# Designing a minibinder for the NrdR ATP-cone domain

The ATP-cone domain of the Acinetobacter baumannii transcriptional repressor NrdR poses a problem of mixed chemistry. Its helices display valines and aromatic rings among lysines and arginines, beside a loop rich in acidic and polar residues. A binder has to cover nonpolar surface without burying charges that have no partner.

Target sequence: PRVIKSNGKNEPFDEAKLRRSLMHALQKRPVTQEQIETVLSDIQLQIRRLGERDVKSRTIGEIVMQSLFALDHVAYVRFASVYQDFQDVEA

Starting binder: QTKEENIKETIKELEILREYLKAGKPFPYKYFGIEEDDADYFKGYKPKNYKKDLKIIDKYLEEEKQ

Predicted starting complex, target first:
């Protein structure tokens, strides 16, 4: 599928970006490589099961957040803190 | 082992992250070595419950500090 970013731009889904983001969130956490691969596969399956040609980046982020929360709470917070749309740039 | 070092580094990181969350500011993605293009890939998620994130951080810090 393709990813619709928050800026409206569209690009092909890149599983390497997903993998890198997961690996960063899980750095120094007590999870095995098998657990990481399972979560990565589950996330990709959930995205494909949406059956949509174009998937919003927000939807992908929500799926990742749910999976990380089940796997490791610290990784969940790390990911959330980087990818959440905080209000610090509003007037 | 490096387990103790990982815990110490995680504590330092979470203390910084906690201050960003309290200020309502996004944590700099470059801190994790994430490139700007990769960071933009998931951007736009708007969670409604920052207090949950803060509780997770505070719980970890309490449990891992002796």
């Amino acid at each position: 599928p393709r990813v619709i970013k928050s800026n409206g731009k569209n690009e092909p889904f890149d599983e390497a970006k997903l993998r890198r983001s997961l690996m960063h969130a899980l750095q120094k956490r007590p999870v095995t490589q098998e657990q990481i691969e399972t979560v990565l596969s589950d996330i990709q399956l959930q995205i494909r099961r949406l059956g949509e040609r174009d998937v919003k980046s927000r939807t992908i982020g929500e799926i990742v957040m749910q999976s990380l929360f089940a796997l490791d709470h610290v990784a969940y917070v790390r990911f959330a803190s980087v990818y959440q749309d905080f209000q610090d740039v509003e007037a | 082992q490096t387990k103790e070092e990982n815990i110490k580094e995680t504590i330092k990181e979470l203390e910084i992250l906690r201050e960003y969350l309290k200020a309502g500011k996004p944590f700099p993605y470059k801190y994790f070595g994430i490139e700007e293009d990769d960071a933009d890939y998931f951007k736009g998620y708007k969670p409604k419950n920052y207090k949950k994130d803060l509780k997770i951080i505070d719980k970890y810090l309490e449990e891992e500090k002796q």

The 66-residue binder has three helices, joined by a first and a second loop. Every structure and outcome here reflects a model's prediction, and none comes from the bench. Each trial edits the current lead, meaning the best binder so far, and is compared with it.

## Contacts of the helices and first loop

Trial 1, L17F/K43R/Y60Q, gives a poorer predicted binder. In helix 1, F17 keeps leucine's contacts with target V77 and S81 and adds R78. In the second loop, R43 loses a backbone hydrogen bond to target S57, while Q60 in helix 3 stays against target V74 but loses tyrosine's hydrogen bond to R29. These losses may outweigh the extra packing, though no single edit can be blamed.

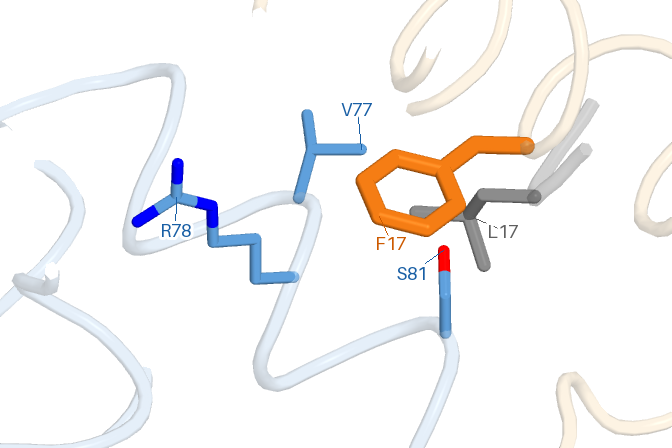
L17F beside target V77, R78 and S81, with the old side chain in gray, the new one in orange and target residues in blue. The close-ups each come from a single predicted structure, whose polar contacts are dashed; the text goes by what most predictions agree on, which may be fewer bonds.

Trial 2, I34W/D38Y/Y41K, leaves predicted binding about the same. In the first loop, I34 touches only target H24, whereas W34 also reaches S21, A25, R78, F79 and V82. In helix 2, Y38 trades a salt bridge to target R20 for packing against K17, and K41 gives up tyrosine's hold on target V3, E11, F13, D14 and K17. The binder shifts position, and the gains and losses may cancel.

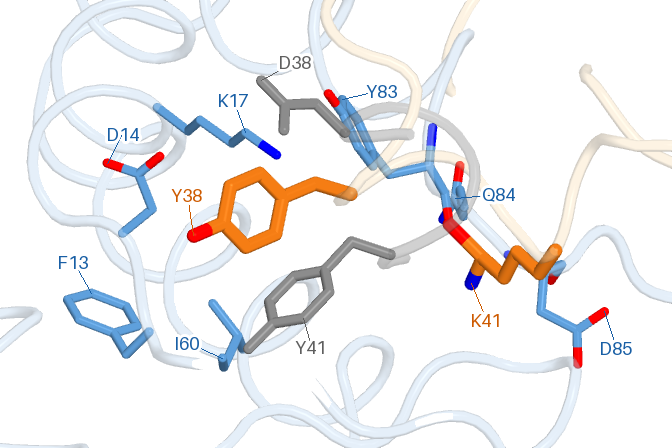
Y41K and D38Y, with the old binder laid onto the new pose, among target residues including F13, K17 and D85.

In trial 3, P26S has a neutral predicted effect. This first-loop position exchanges proline's contact with target F86 for a hydrogen bond to the Q84 backbone, and binder F27 gains contact with target V82. The exchange appears to be an even one.

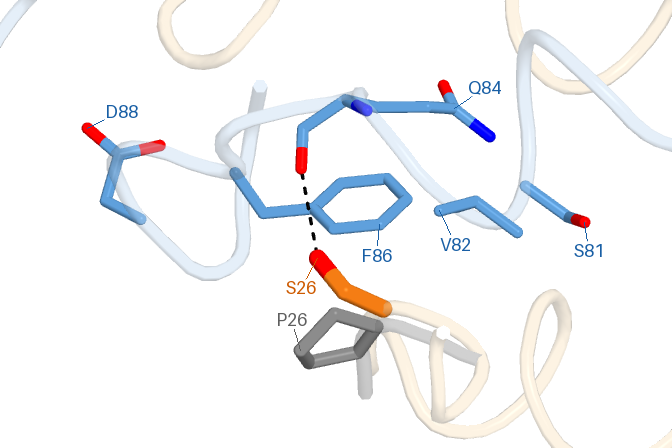
P26S near target V82, Q84 and F86.

Trial 4, N6Q/I34F/P47Q, is about as likely to bind as the current lead, by the model. Q6 in helix 1 still rests on target K28. F34 extends from target H24 to S21, A25, V82 and Y83, while Q47 in the second loop loses proline's contact with target Q84. Again, a design with wider coverage at position 34 shows no net gain.

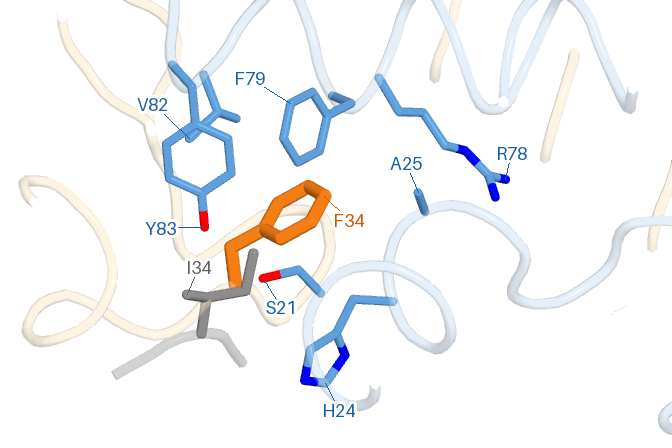
I34F among target residues including S21, H24, A25 and V82.

P26Q, in trial 5, makes little difference to predicted binding. Glutamine retains the contact with target F86, lies against V82 and hydrogen-bonds to its backbone. Position 26 seems to tolerate several side chains, and the starting design remains the current lead.

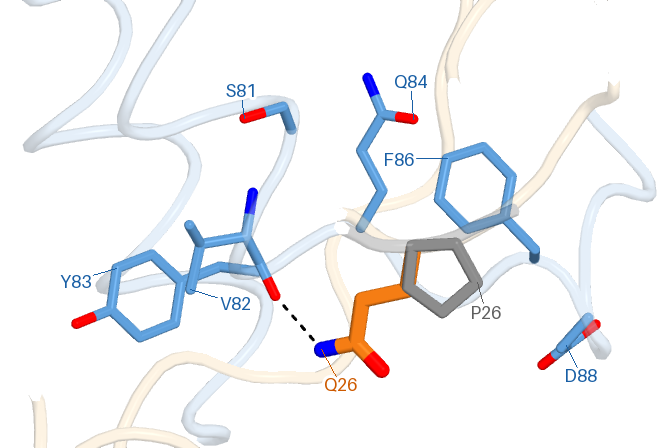
P26Q near target V82 and F86.

## Around the target's acidic loop and R78

Trial 6, P26S/Y45K/Y60F, is expected to be a stronger binder. S26 hydrogen-bonds to target D85 and the Q84 backbone. In the second loop, Y45 touches target E62, M65 and Q84 and pairs with the D85 backbone; K45 instead lies against D85 and Q87, where a positive charge plausibly suits the acidic surroundings. F60 keeps target V74 but lacks the hydroxyl to bond with R29. Binder A39 also gains contact with target Y83, and binder D40 pairs its backbone with that of target S6. All three edits are carried forward.

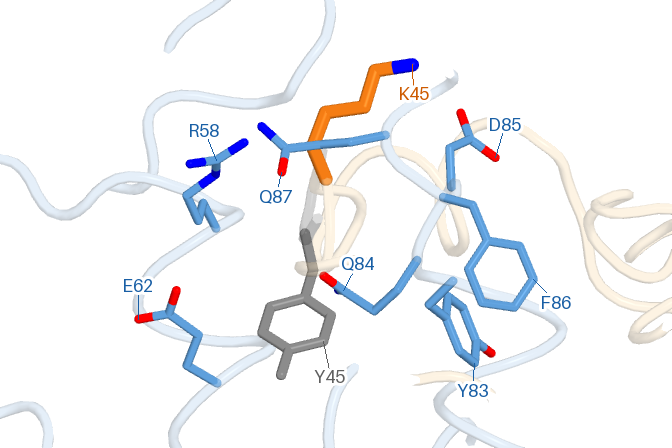
Y45K among target residues including E62, Q84, D85 and Q87.

In trial 7, E13D is predicted to weaken binding. Either acid forms a salt bridge from helix 1 to target R78, so the contacts do not explain the result. The shorter aspartate may reach the arginine with poorer geometry.

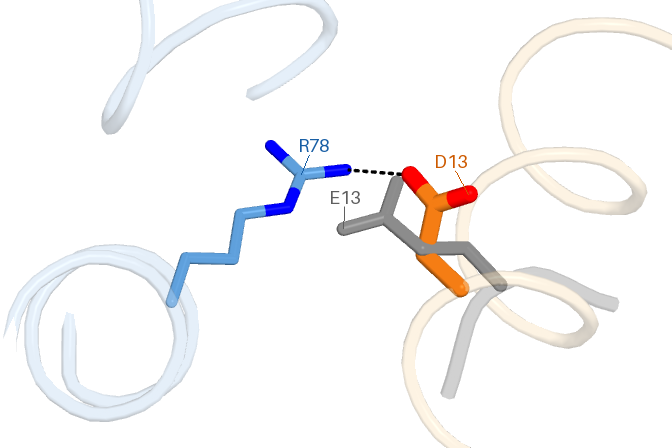
E13D opposite target R78.

Trial 8 is the reversal K45Y, and its predicted effect is negative. Tyrosine regains target Q84 and the backbone bond to D85 but gives up lysine's packing against D85 and Q87. Binder A39 loses target Y83, and the backbone pairing of binder D40 with target S6 disappears. This isolates K45 as a contributor to the current lead, possibly through both its charge and the placement of helix 2.

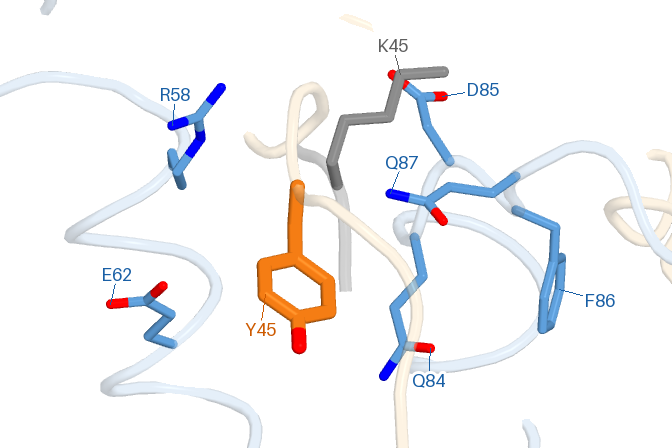
K45Y near target Q84, D85 and Q87.

Trial 9, I34F/Y50A/D53I, yields a better predicted binder. I34 touches target H24 and Y83 in the current lead, whereas F34 settles among S21, H24, A25, R78, F79 and V82. A50 in the second loop withdraws from target F86, and I53 in helix 3 adds target Y76 and F86 to aspartate's contact with V77. Replacing a charge on this nonpolar patch plausibly helps. The edits share the credit, especially as I34F was also part of neutral trial 4, and this design becomes the current lead.

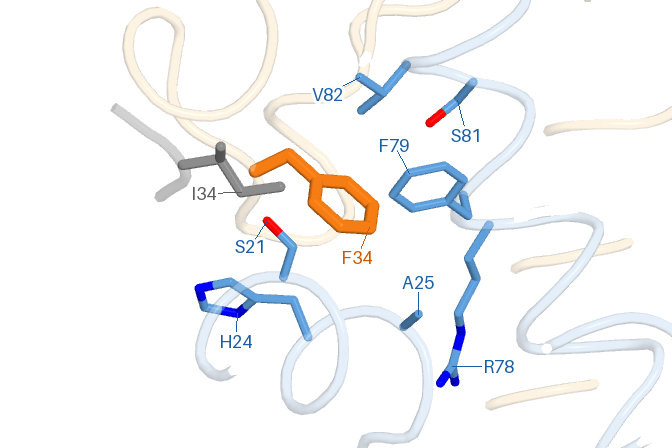
I34F with target S21, H24, A25, R78, F79 and V82 around it.

With N49S in trial 10, predicted binding is essentially unchanged. Both side chains only graze target V89 and E90 from the second loop, suggesting that little depends on the choice between them. N49 stays.

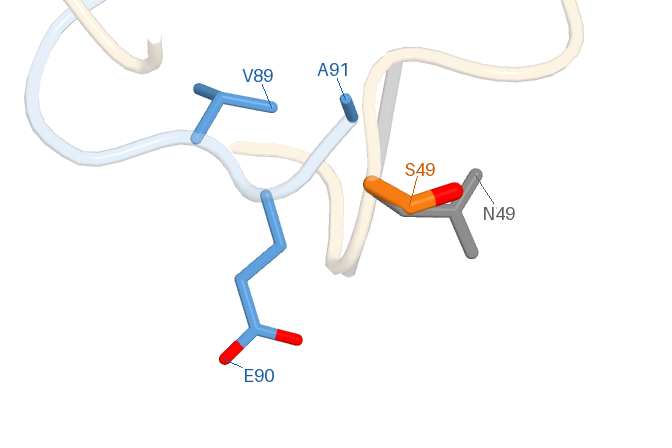
N49S beside target V89, E90 and A91.

Trial 11, K22M/D40Q/K48V, is less likely to bind, by the model. Position 22 in helix 1 has no persistent target contact either way, and V48 in the second loop gains target Q84. In helix 2, Q40 keeps most of aspartate's contacts but loses its side-chain hydrogen bond to target S6. Binder F32 also loses its backbone bond to target Q27. These lost bonds, or the removal of two lysines, could be responsible.

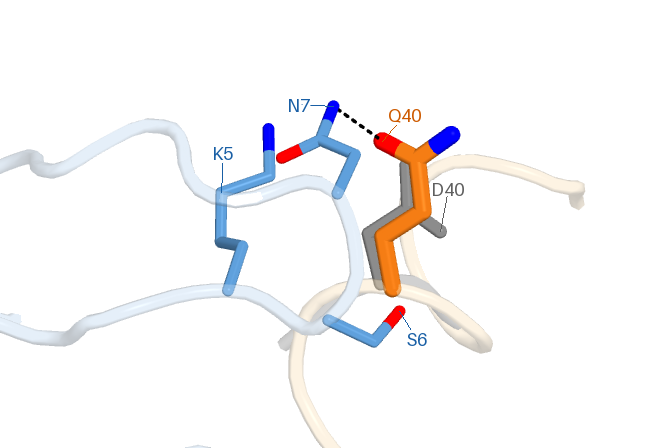
D40Q beside target K5, S6 and N7.

## The first loop's aromatic residues and their surroundings

Trial 12, Q1W/F32S/D38W, is expected to be a much weaker binder. The N-terminal residue only brushes target K28 in either form, and W38 gains packing against target K17 and S21. F32 lies on target R78 and S81 and bonds through its backbone to Q27, whereas S32 hardly reaches the target. Losing the ring is a plausible cause, although it is not tested alone.

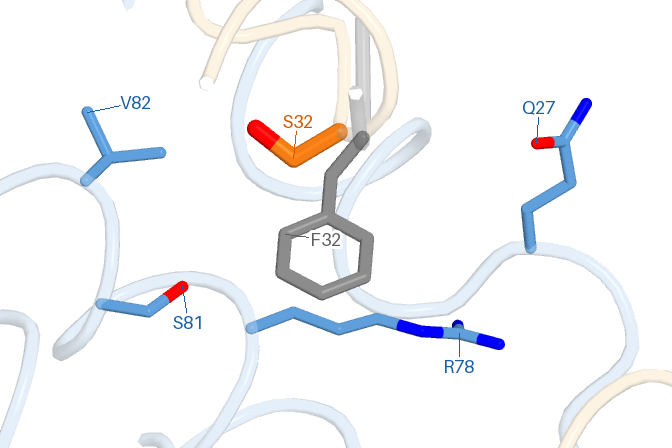
F32S near target Q27, R78, S81 and V82.

For trial 13, E13H/F27M/F60M, the predicted effect is strongly negative. The edits replace the acid paired with target R78 and the rings against target F86 and V74. The model cannot place this binder reliably, so its new contacts and each edit's share of the loss are unknown.

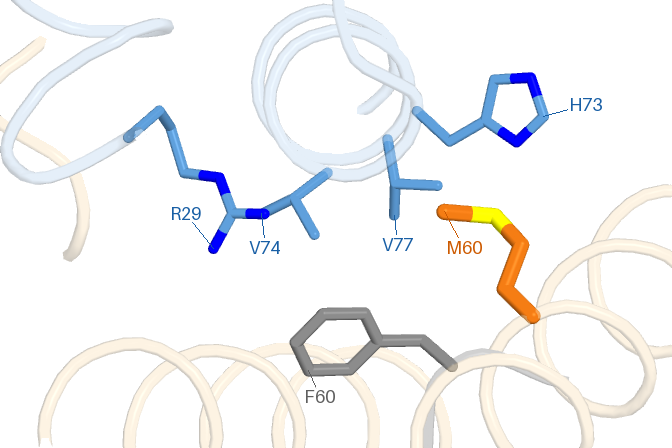
F60M with target R29, H73, V74 and V77.

Trial 14, E9D/L21H/F32H, is a poorer predicted binder. In helix 1, D9 preserves the salt bridge to target K28, and H21 keeps target F86 while adding a hydrogen bond to S81. H32 stays on target R78 and bonds to H24 and Q27, but leaves S81. Binder L17 loses target F86. The new polar bonds may not repay the cost of taking two histidines out of water.

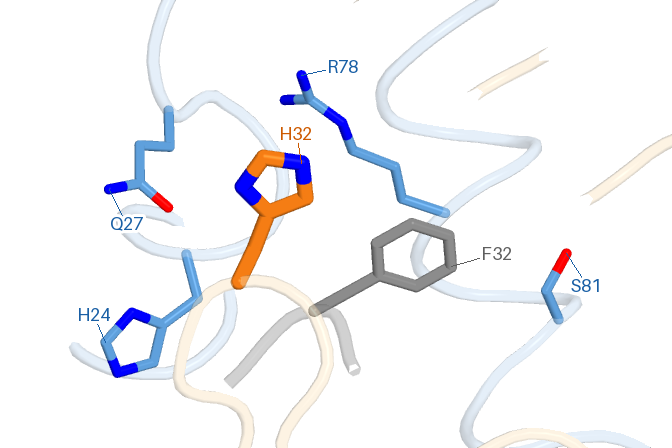
F32H among target H24, Q27, R78 and S81.

In trial 15, Y29S/K46P/K55E is predicted to weaken binding greatly. Y29 covers target S81 and V82, while serine only skims V82. P46 gains contact with target D88 but constrains the second loop's backbone, and position 55 in helix 3 reverses its charge with no lasting target contact. Lost packing, altered loop shape and added negative charge could each matter.

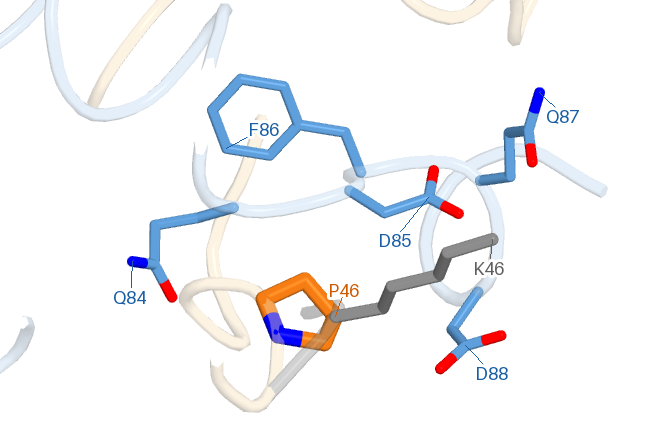
K46P along the target stretch from Q84 to D88.

Trial 16, Y31F, is predicted to strengthen binding, and the edit joins the current lead. Neither ring makes sustained contact with the target, so removing the hydroxyl presumably acts indirectly, perhaps through the shape of the first loop. Binder F27 gains target S81, binder D38 gains target K17, and binder Y41 adds a hydrogen bond to target E11. Binder D37 loses its salt bridges to target K5 and K17, but also its closeness to the like-charged E11.

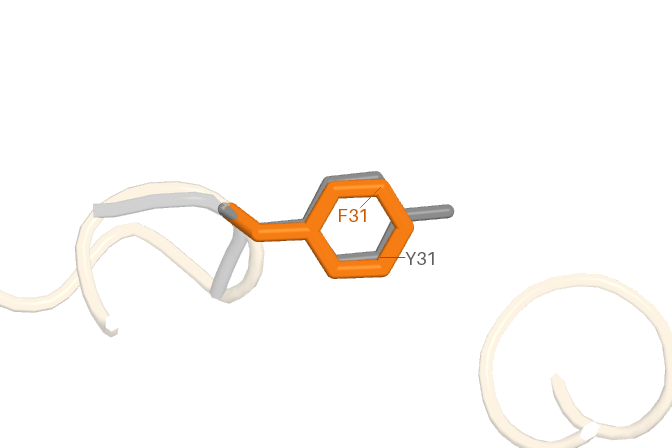
Y31F, with no target residue near enough to be drawn.

## Helix 1 at target F86, and the acids of helix 2

Trial 17, L21V/D38L/N49D, is far less likely to bind, by the model. V21 still touches target F86, but that residue loses its packing with binder L17 and its backbone pairing with binder F27. L38 forfeits the salt bridge to target R20 and the contact with K17, a basic patch that suits an acid better. D49 swaps contact with target E90 for a hydrogen bond to Y76. The loss may have several sources.

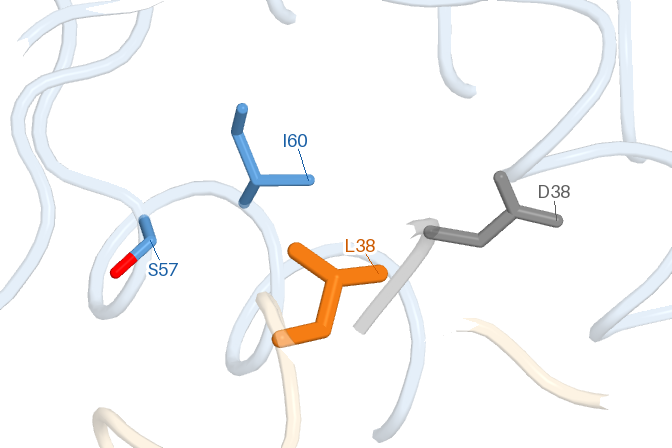
D38L with target S57 and I60, the old binder laid onto the new pose.

L21F alone, in trial 18, gives a much poorer predicted binder. Leucine rests on target F86, whereas phenylalanine lies against V77, A80 and S81. Along helix 1, binder E9, L14 and L17 lose their packing against target K28, V74 and F86, respectively. The bulkier ring probably disturbs the seating of the helix.

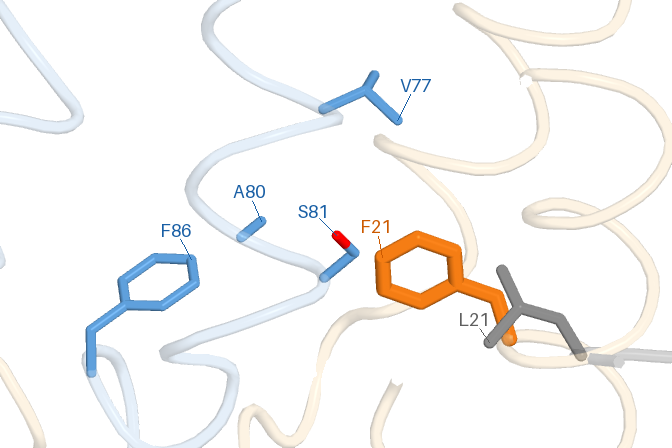
L21F among target V77, A80, S81 and F86.

Trial 19, L17E/F32Q/D40T, has a large negative predicted effect. E17 replaces packing against target F86 with a hydrogen bond to S81. Q32 leaves target Q27, R78 and S81 for a backbone bond to R20, and T40 loses aspartate's contacts with target K5, S6 and N7. The binder shifts, plausibly because nonpolar packing and a polar anchor disappear together.

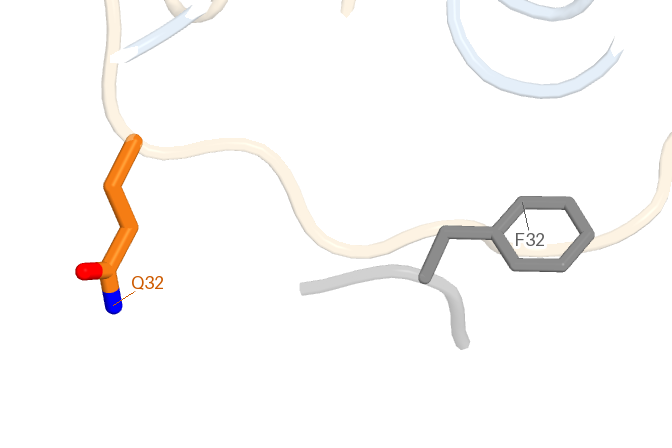
F32Q, with the old binder laid onto the new pose and no target residue near enough to be drawn.

## The whole interface

The best design comes from trial 16. It carries P26S/Y31F/I34F/Y45K/Y50A/D53I/Y60F and is a far better predicted binder than the start, with a confidently modelled interface.

Final binder: QTKEENIKETIKELEILREYLKAGKSFPYKFFGFEEDDADYFKGKKPKNAKKILKIIDKFLEEEKQ

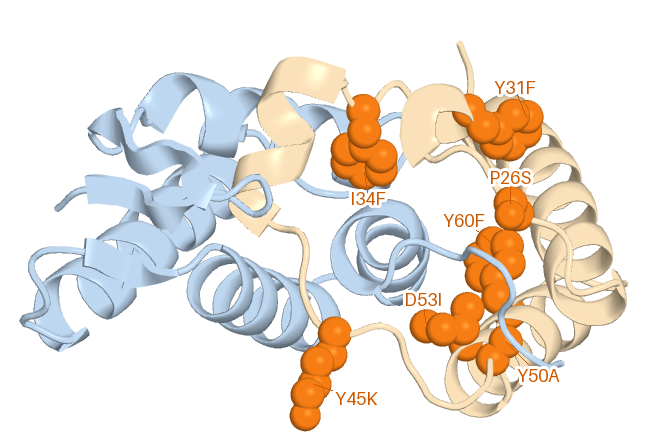
The final complex, with the target in pale blue, the binder in pale orange and side chains that differ from the start as orange spheres.

The predictions favor closely fitted nonpolar side chains across this site. Binder L17, L21, F27 and I53 gather around target F86, while binder L14, I56, I57 and F60 cover the patch formed by target V74, Y76 and V77. The binder rings Y29, F32 and F34 span target H24, R78, S81 and V82. Binder Y41 and F42 pack widely around target K17 and L18, although Y41 is replaced in one neutral trial and F42 is never varied.

At the polar edges, the predictions favor binder E13 opposite target R78, binder D38 near target K17 and R20, and binder D40 at target S6 and N7. Single edits give the clearest preferences in the binder: glutamate over aspartate at 13, leucine over phenylalanine at 21, phenylalanine over tyrosine at 31, and lysine over tyrosine at 45. Combined edits suggest, less certainly, avoiding small or polar replacements for the first-loop rings, a charge at position 17, and the loss of the acids at 13 and 40.